Substitutions in a nanobody against a DUF2513 protein

The target is a DUF2513 domain-containing protein from an unclassified Exiguobacterium.

Target sequence: MRLNHDCVRDALLTLEEINTPFAPTRNFEIQEAPRMTPYSEEEILYTIQTLNSANFIDAKVLRFSGSGYDLIIDSITWDGHQFLDTIRDESVWSETKKRTSRFTSVGLQLISQVASGILVELIKGKI

Starting nanobody, numbered sequentially along the chain: QVQLVESGGGLVQAGGSLRLSCAASGFTVEWSVMAWYRQAPGKEREWVAAISSVDGGTKYADSVKGRFTISRDNAKNTVYLQMNSLKPEDTAVYYCYVSLEREYWGQGTQVTVSA

This is the structural model for those sequences.
């Protein structure tokens, strides 16, 4: 399954809005959030697993007998916050997608590097 | 300034059609995930359809699949919802939506489907 970069950004924005230090975020909370409604359950799960693998969030998948599962999302990590802050701005995100859309697939590290460069240019008034 | 301005709502008989428009400003529709939601009186707002950024892939709620079509015109920075085979249960205020650094909603347009 390919990573949906819009789902990545919307997942992080959702977690920033709903996750607290007092209790983990559960699967139903992220699946039912308004930002996440356009994405399938499978896309959201894959996105969470990928963000966790990249150390942008701290999460676990709980597997039950049969095909049942849940998510325990404890936090956005320091690296996850830095990534989100880089891609948060609409102008940065739109330009990042514009510059990277000609390629069939780009990783989150390249997305971050492109977005960081664009953010710096916008702050300096170059674009 | 992000703005979403819906139009095209109205009164229509069951089985009829309407096309809703959402004119966007302050951001580029092509690079954004756009959606339509609706809210019937006394009910929670529910998702209807979405169109992905870039490739324009579409997704629909089960209740509208095969009857509604979301589309966009990137040159006009506008998103559409073509609503066919309308039913009285489609009666609601329809909202255009975009997820940017925060969530943005239009003012809504009323659709009323008479039996």
């Amino acid at each position: 399954m390919r990573l949906n970069h819009d789902c990545v950004r919307d997942a992080l924005l959702t977690l920033e809005e709903i996750n607290t230090p007092f209790a983990p975020t559960r699967n139903f909370e992220i699946q039912e959030a308004p930002r996440m409604t356009p994405y399938s359950e499978e896309e959201i799960l894959y996105t969470i697993q990928t963000l966790n693998s990249a150390n942008f969030i701290d999460a676990k998948v709980l597997r039950f007998s049969g095909s049942g599962y849940d998510l325990i999302i404890d936090s956005i990590t320091w690296d996850g916050h830095q990534f989100l802050d880089t891609i948060r701005d609409e102008s940065v995100w739109s330009e990042t997608k514009k510059r990277t859309s000609r390629f069939t697939s780009v990783g989150l590290q390249l997305i971050s590097q492109v977005a960081s460069g664009i953010l710096v240019e916008l702050i300096k008034g170059k674009i | 300034q992000v703005q979403l301005v819906e139009s095209g709502g109205g009164l229509v008989q069951a089985g009829g059609s309407l096309r809703l428009s959402c004119a966007a400003s302050g951001f580029t529709v092509e690079w954004s995930v756009m959606a339509w939601y609706r809210q019937a009186p006394g009910k929670e707002r529910e998702w209807v359809a979405a169109i992905s950024s870039v490739d324009g892939g579409t997704k629909y709620a089960d209740s509208v699949k095969g009857r509604f079509t979301i589309s966009r015109d990137n040159a006009k920075n506008t998103v559409y919802l073509q609503m066919n085979s309308l039913k009285p249960e489609d009666t609601a205020v329809y909202y255009c939506y975009v997820s940017l650094e925060r969530e943005y909603w239009g003012q809504g347009t009323q659709v009323t489907v008479s039996a």

All structures and binding outcomes here are computed predictions, with no measurements behind them.

In silico, S32W in CDR1 together with V54M in CDR2 should raise affinity for the target. The small S32 only grazes the target's K97, whereas tryptophan spreads across the target's R9, E90, W93 and S94. At binder position 54, valine's faint contact with target S101 gives way to methionine lying against K97. Both new side chains plausibly bury more surface, though their contributions cannot be separated here. This design becomes the reference.

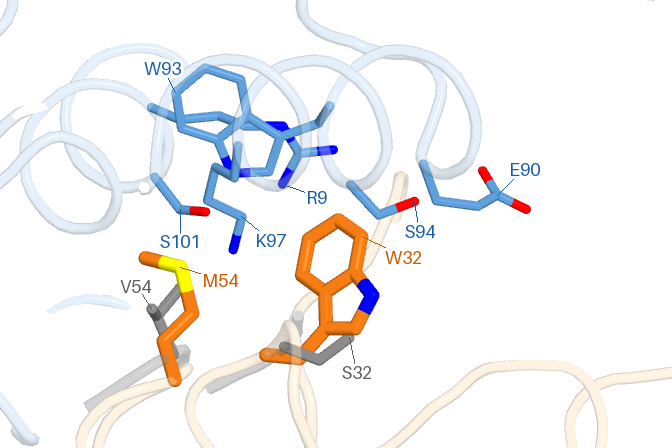
S32W and V54M near target R9, E90, W93, S94, K97 and S101, with old side chains gray, new ones orange and target residues blue. These views use one predicted model apiece and draw its polar contacts as dashes; a bond that most other predictions lack is treated as absent in the text.

If you make A35S in CDR1, predicted binding stays about where it is. Alanine and serine both just brush the target's P38, and the added hydroxyl finds no partner on the target. Elsewhere, the binder's K59 gains a hydrogen bond to the target backbone while its Y97 loses one. The reference keeps A35.

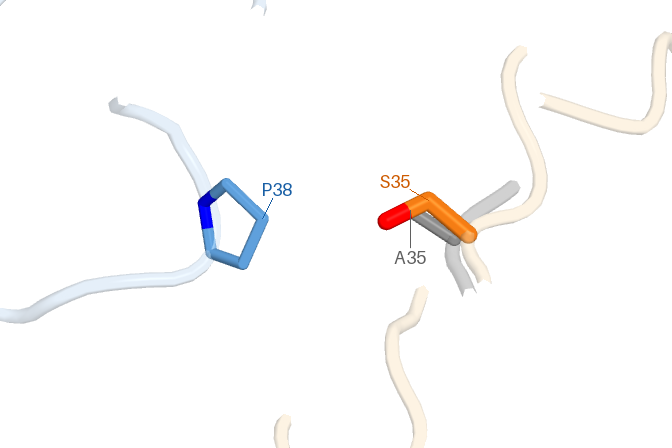
A35S beside target P38.

Relative to the reference, S99L in CDR3 seems to strongly disfavor complex formation. The serine hydrogen-bonds to the target's D10 and R35, and with leucine there the modelled binder has no reliable placement. A bulky hydrocarbon cannot replace those bonds and probably crowds the charged groups. S99 stays.

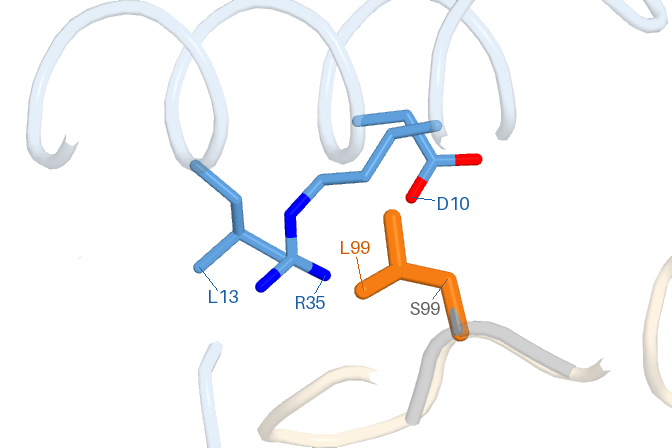
S99L, overlaid on the reference pose, with target D10, L13 and R35.

In silico, E103T in CDR3 should lower affinity. The glutamate rests against the target's R35 but sits near another negative charge, the target's E17. Threonine removes that pairing and still touches R35, yet the binder's Y97 loses its contacts with target P34 and R35. The short, branched side chain may support this patch less well, so E103 is retained.

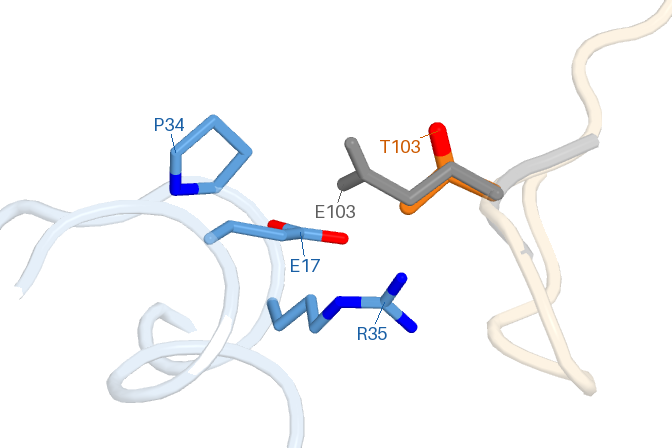
E103T with target E17, P34 and R35.

If you make S52Q in CDR2, binding is predicted to go up. The serine has no consistent contact with the target, while the longer glutamine just reaches the target's loop residues N4, P38 and Y39. It may fill a little space at the rim, but such light contacts do not fully explain the gain. Q52 joins the reference.

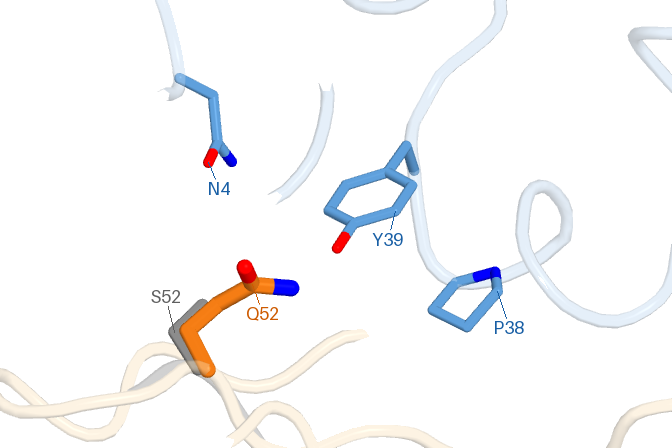
S52Q with target N4, P38 and Y39.

Compared with this reference, V33I in CDR1 appears to make the modelled complex much less favorable. Valine nestles among the target's D6, P38 and Y39, and isoleucine keeps D6 and Y39 but loses P38. A tight space could penalize the extra carbon, although the contacts alone hardly account for so large a drop. V33 stays.

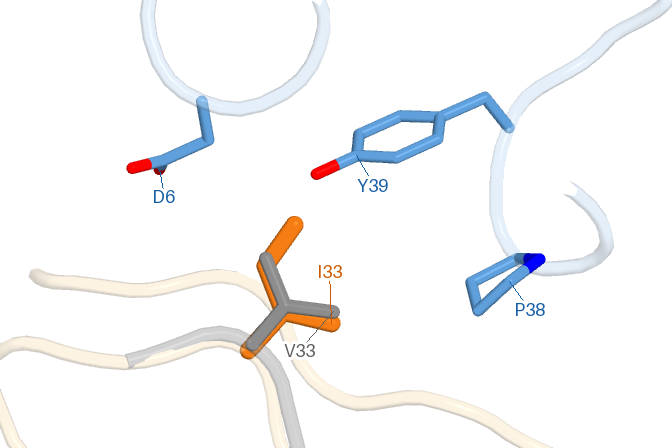
V33I with target D6, P38 and Y39.

In silico, Y97E in CDR3 should sharply lower affinity. The tyrosine lies against the target's P34 and hydrogen-bonds to the backbone of its R35, whereas the glutamate design yields no trustworthy complex. Glutamate lacks both a ring to cover the proline and a hydroxyl to donate a hydrogen bond, which likely explains the loss. The reference keeps Y97.

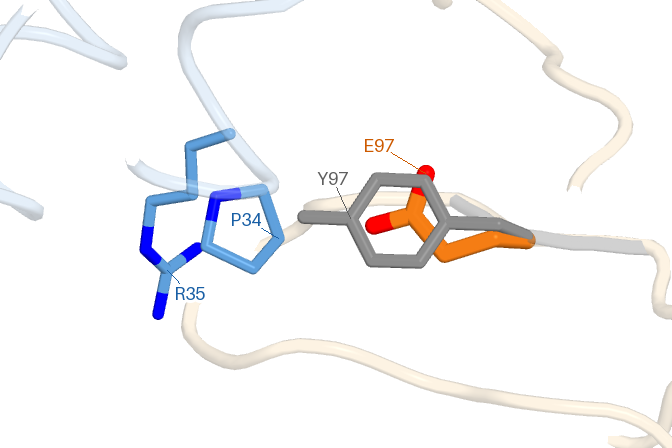
Y97E, overlaid on the reference pose, with target P34 and R35.

If you make S99H, predicted binding falls steeply. Serine's hydrogen bonds to target D10 and R35 give way to an uncertain binding pose. Histidine can form hydrogen bonds, so this result and the leucine one together suggest that the site needs smallness as well as polarity. S99 remains.

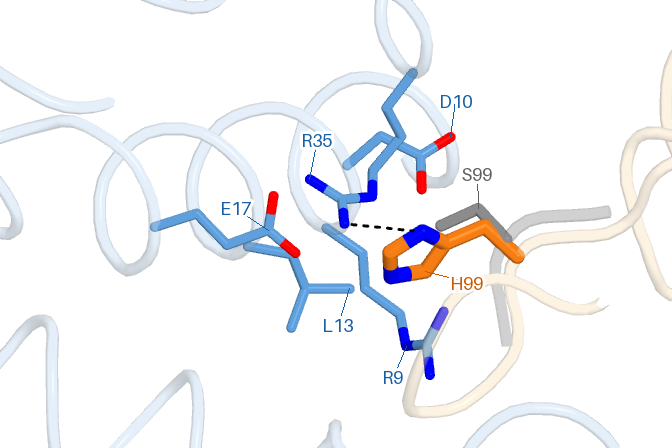
S99H with target R9, D10, L13, E17 and R35.

Relative to the reference, A35F seems to weigh heavily against complex formation. Alanine makes only glancing contact with the target's P38, and the phenylalanine design has no dependable predicted pose. Since serine is tolerated here, the likely problem is a lack of room for the ring. A35 is kept.

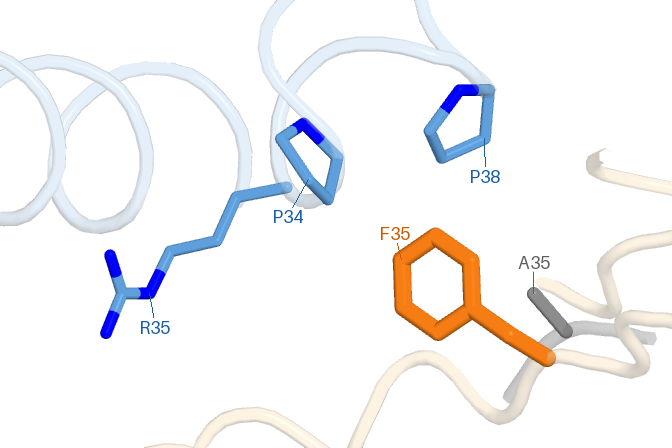
A35F with target P34, R35 and P38.

In silico, W32H combined with V33P should reduce affinity. Histidine touches and hydrogen-bonds to the target's E90 but gives up tryptophan's contacts with R9 and W93. Proline stays against the target's D6 and P38 while losing Y39. The new hydrogen bond, along with some gains elsewhere, apparently fails to repay the lost aromatic contacts, though either substitution could be responsible. Neither is carried forward.

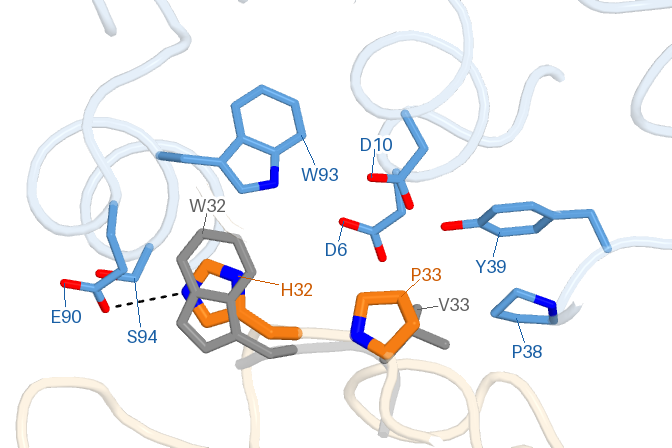
W32H and V33P with target D6, D10, P38, Y39, E90, W93 and S94.

If you make V33F in CDR1 and S53A in CDR2, computed binding drops a long way. In the reference, both binder residues meet the target's D6, valine through close contact and serine through a hydrogen bond. The new design cannot be placed with confidence. Phenylalanine may overfill the valine's space, and alanine removes the hydroxyl, but the pair does not reveal which matters more. Both are set aside.

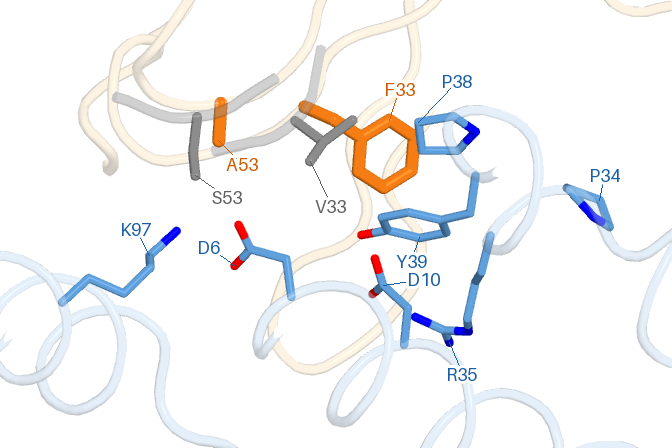
V33F and S53A with target D6, D10, P34, R35, P38, Y39 and K97.

Against the reference, S53N seems to strongly disfavor the complex. No convincing pose emerges once asparagine replaces the serine that hydrogen-bonds to target D6. Asparagine is also polar, so the site probably depends on the short reach and geometry of the hydroxyl. S53 stays.

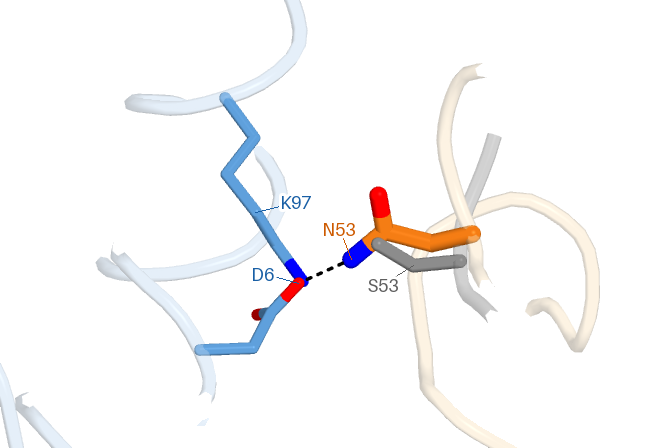
S53N with target D6 and K97.

In silico, S53F should weaken binding considerably. The ring settles against the target's K97, but the hydrogen bond to D6 is gone. The binder's W31 also loses target S94, and its V33 loses target Y39. As with asparagine, a larger residue seems unable to stand in for the serine, which is again retained.

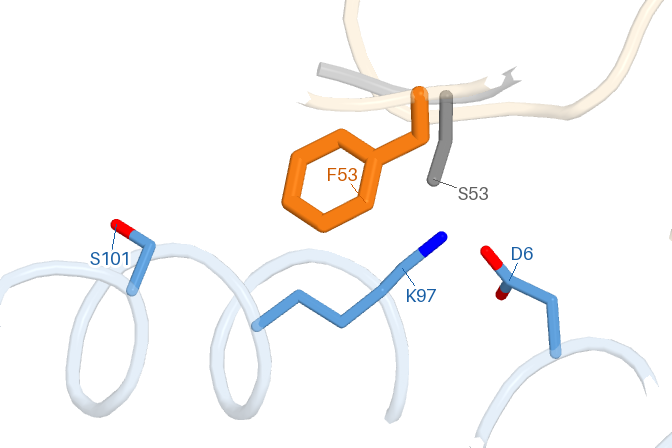
S53F with target D6, K97 and S101.

If you make Y97R, predicted binding goes down. Arginine only skims the target's P34, R35 and P38, without tyrosine's close fit to P34 or its hydrogen bond to the R35 backbone. The loss is milder than with glutamate, but neither charge replaces what the ring and hydroxyl appear to provide. Y97 remains in the reference.

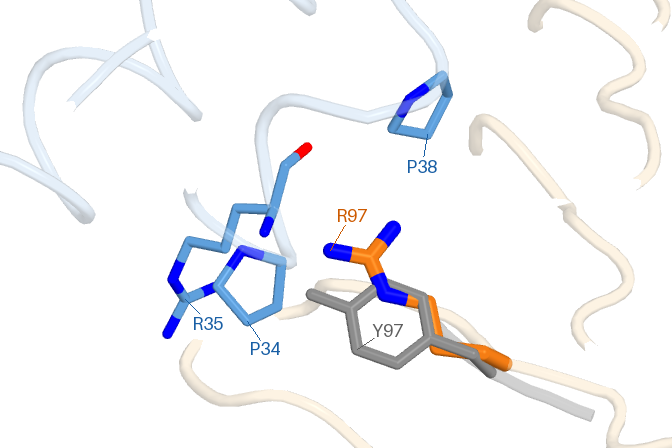
Y97R with target P34, R35 and P38.

Relative to the reference, W32D seems to disfavor complex formation. Aspartate gives up tryptophan's broad contact with target R9, E90 and W93 and puts a negative charge near E90. The binder's Y97 also slips off target P34. Lost surface and repulsion are both plausible causes, and this single substitution supports a real role for W32, which stays.

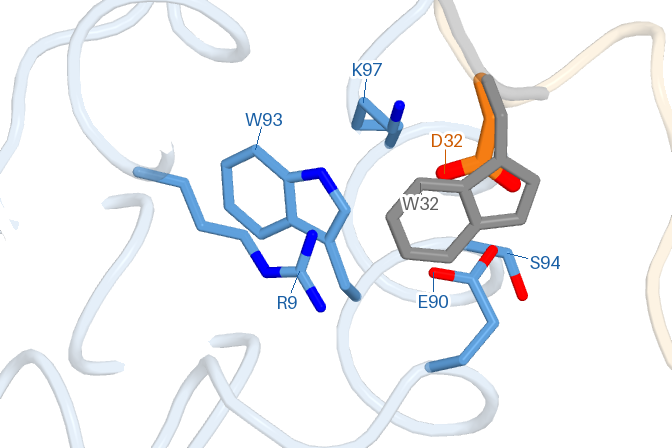
W32D with target R9, E90, W93, S94 and K97.

In silico, E101A together with E103Q, both in CDR3, should raise affinity. In the reference, the binder's E101 lies near target E90 and its E103 near target E17, each an acid facing an acid. Now the backbone of A101 hydrogen-bonds to the target's R35 and E90, while Q103 hydrogen-bonds to E17 and still rests on R35. The binder's Y97, S99 and L100 also gain contacts with R35.

Relieving repulsion may let the loop settle closer, though neither substitution is tested alone. Given the threonine result, removing the charge at 103 is apparently not enough, and glutamine's length and amide may matter. Both substitutions are carried forward.

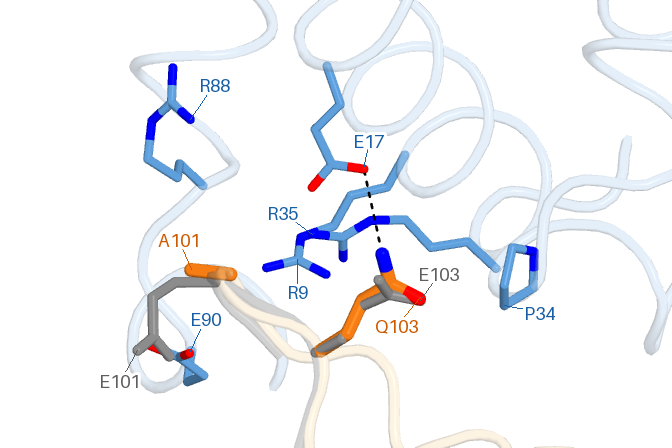
E101A and E103Q with target R9, E17, P34, R35, R88 and E90.

This last design is the best overall. It carries S32W, S52Q, V54M, E101A and E103Q, has a confidently modelled interface, and is predicted to bind far better than the starting nanobody.

Final sequence: QVQLVESGGGLVQAGGSLRLSCAASGFTVEWWVMAWYRQAPGKEREWVAAIQSMDGGTKYADSVKGRFTISRDNAKNTVYLQMNSLKPEDTAVYYCYVSLARQYWGQGTQVTVSA

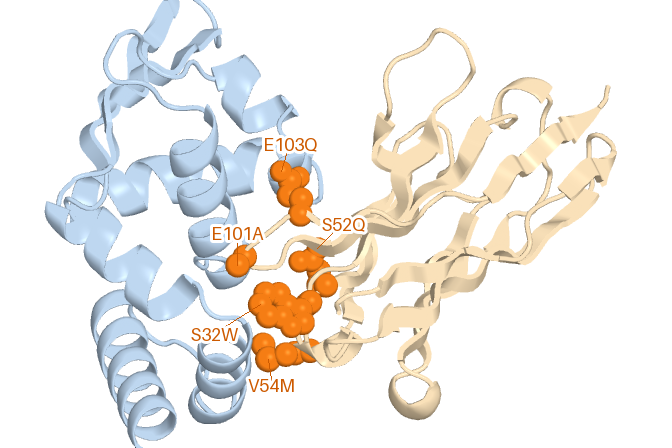
The final complex, with the target pale blue, the binder pale orange and side chains that differ from the start as orange spheres.

For this target, the predictions favor large side chains against the helix running from E90 to K98. The binder's W31 covers target S94, K97 and K98, W32 covers R9, E90 and W93, and M54 lies along K97. They also favor tyrosine at binder position 97, against target P34 and R35. The binder's Y37, W47, A50 and W105 line the target's stretch from P34 to P38, and K59 forms a salt bridge with target E43, though none of these is varied here.

Other positions fare best when small: serine at 53 for target D6, serine at 99 for target D10 and R35, valine at 33, and alanine or serine at 35. Neutral residues are favored at the edges, with glutamine at 52 and the pairing of alanine at 101 with glutamine at 103. The predictions argue against adding bulk at 33, 35, 53 or 99, replacing the aromatic residues at 32 or 97 with charged ones, shortening 103 to threonine, and placing acidic side chains beside the target's E90.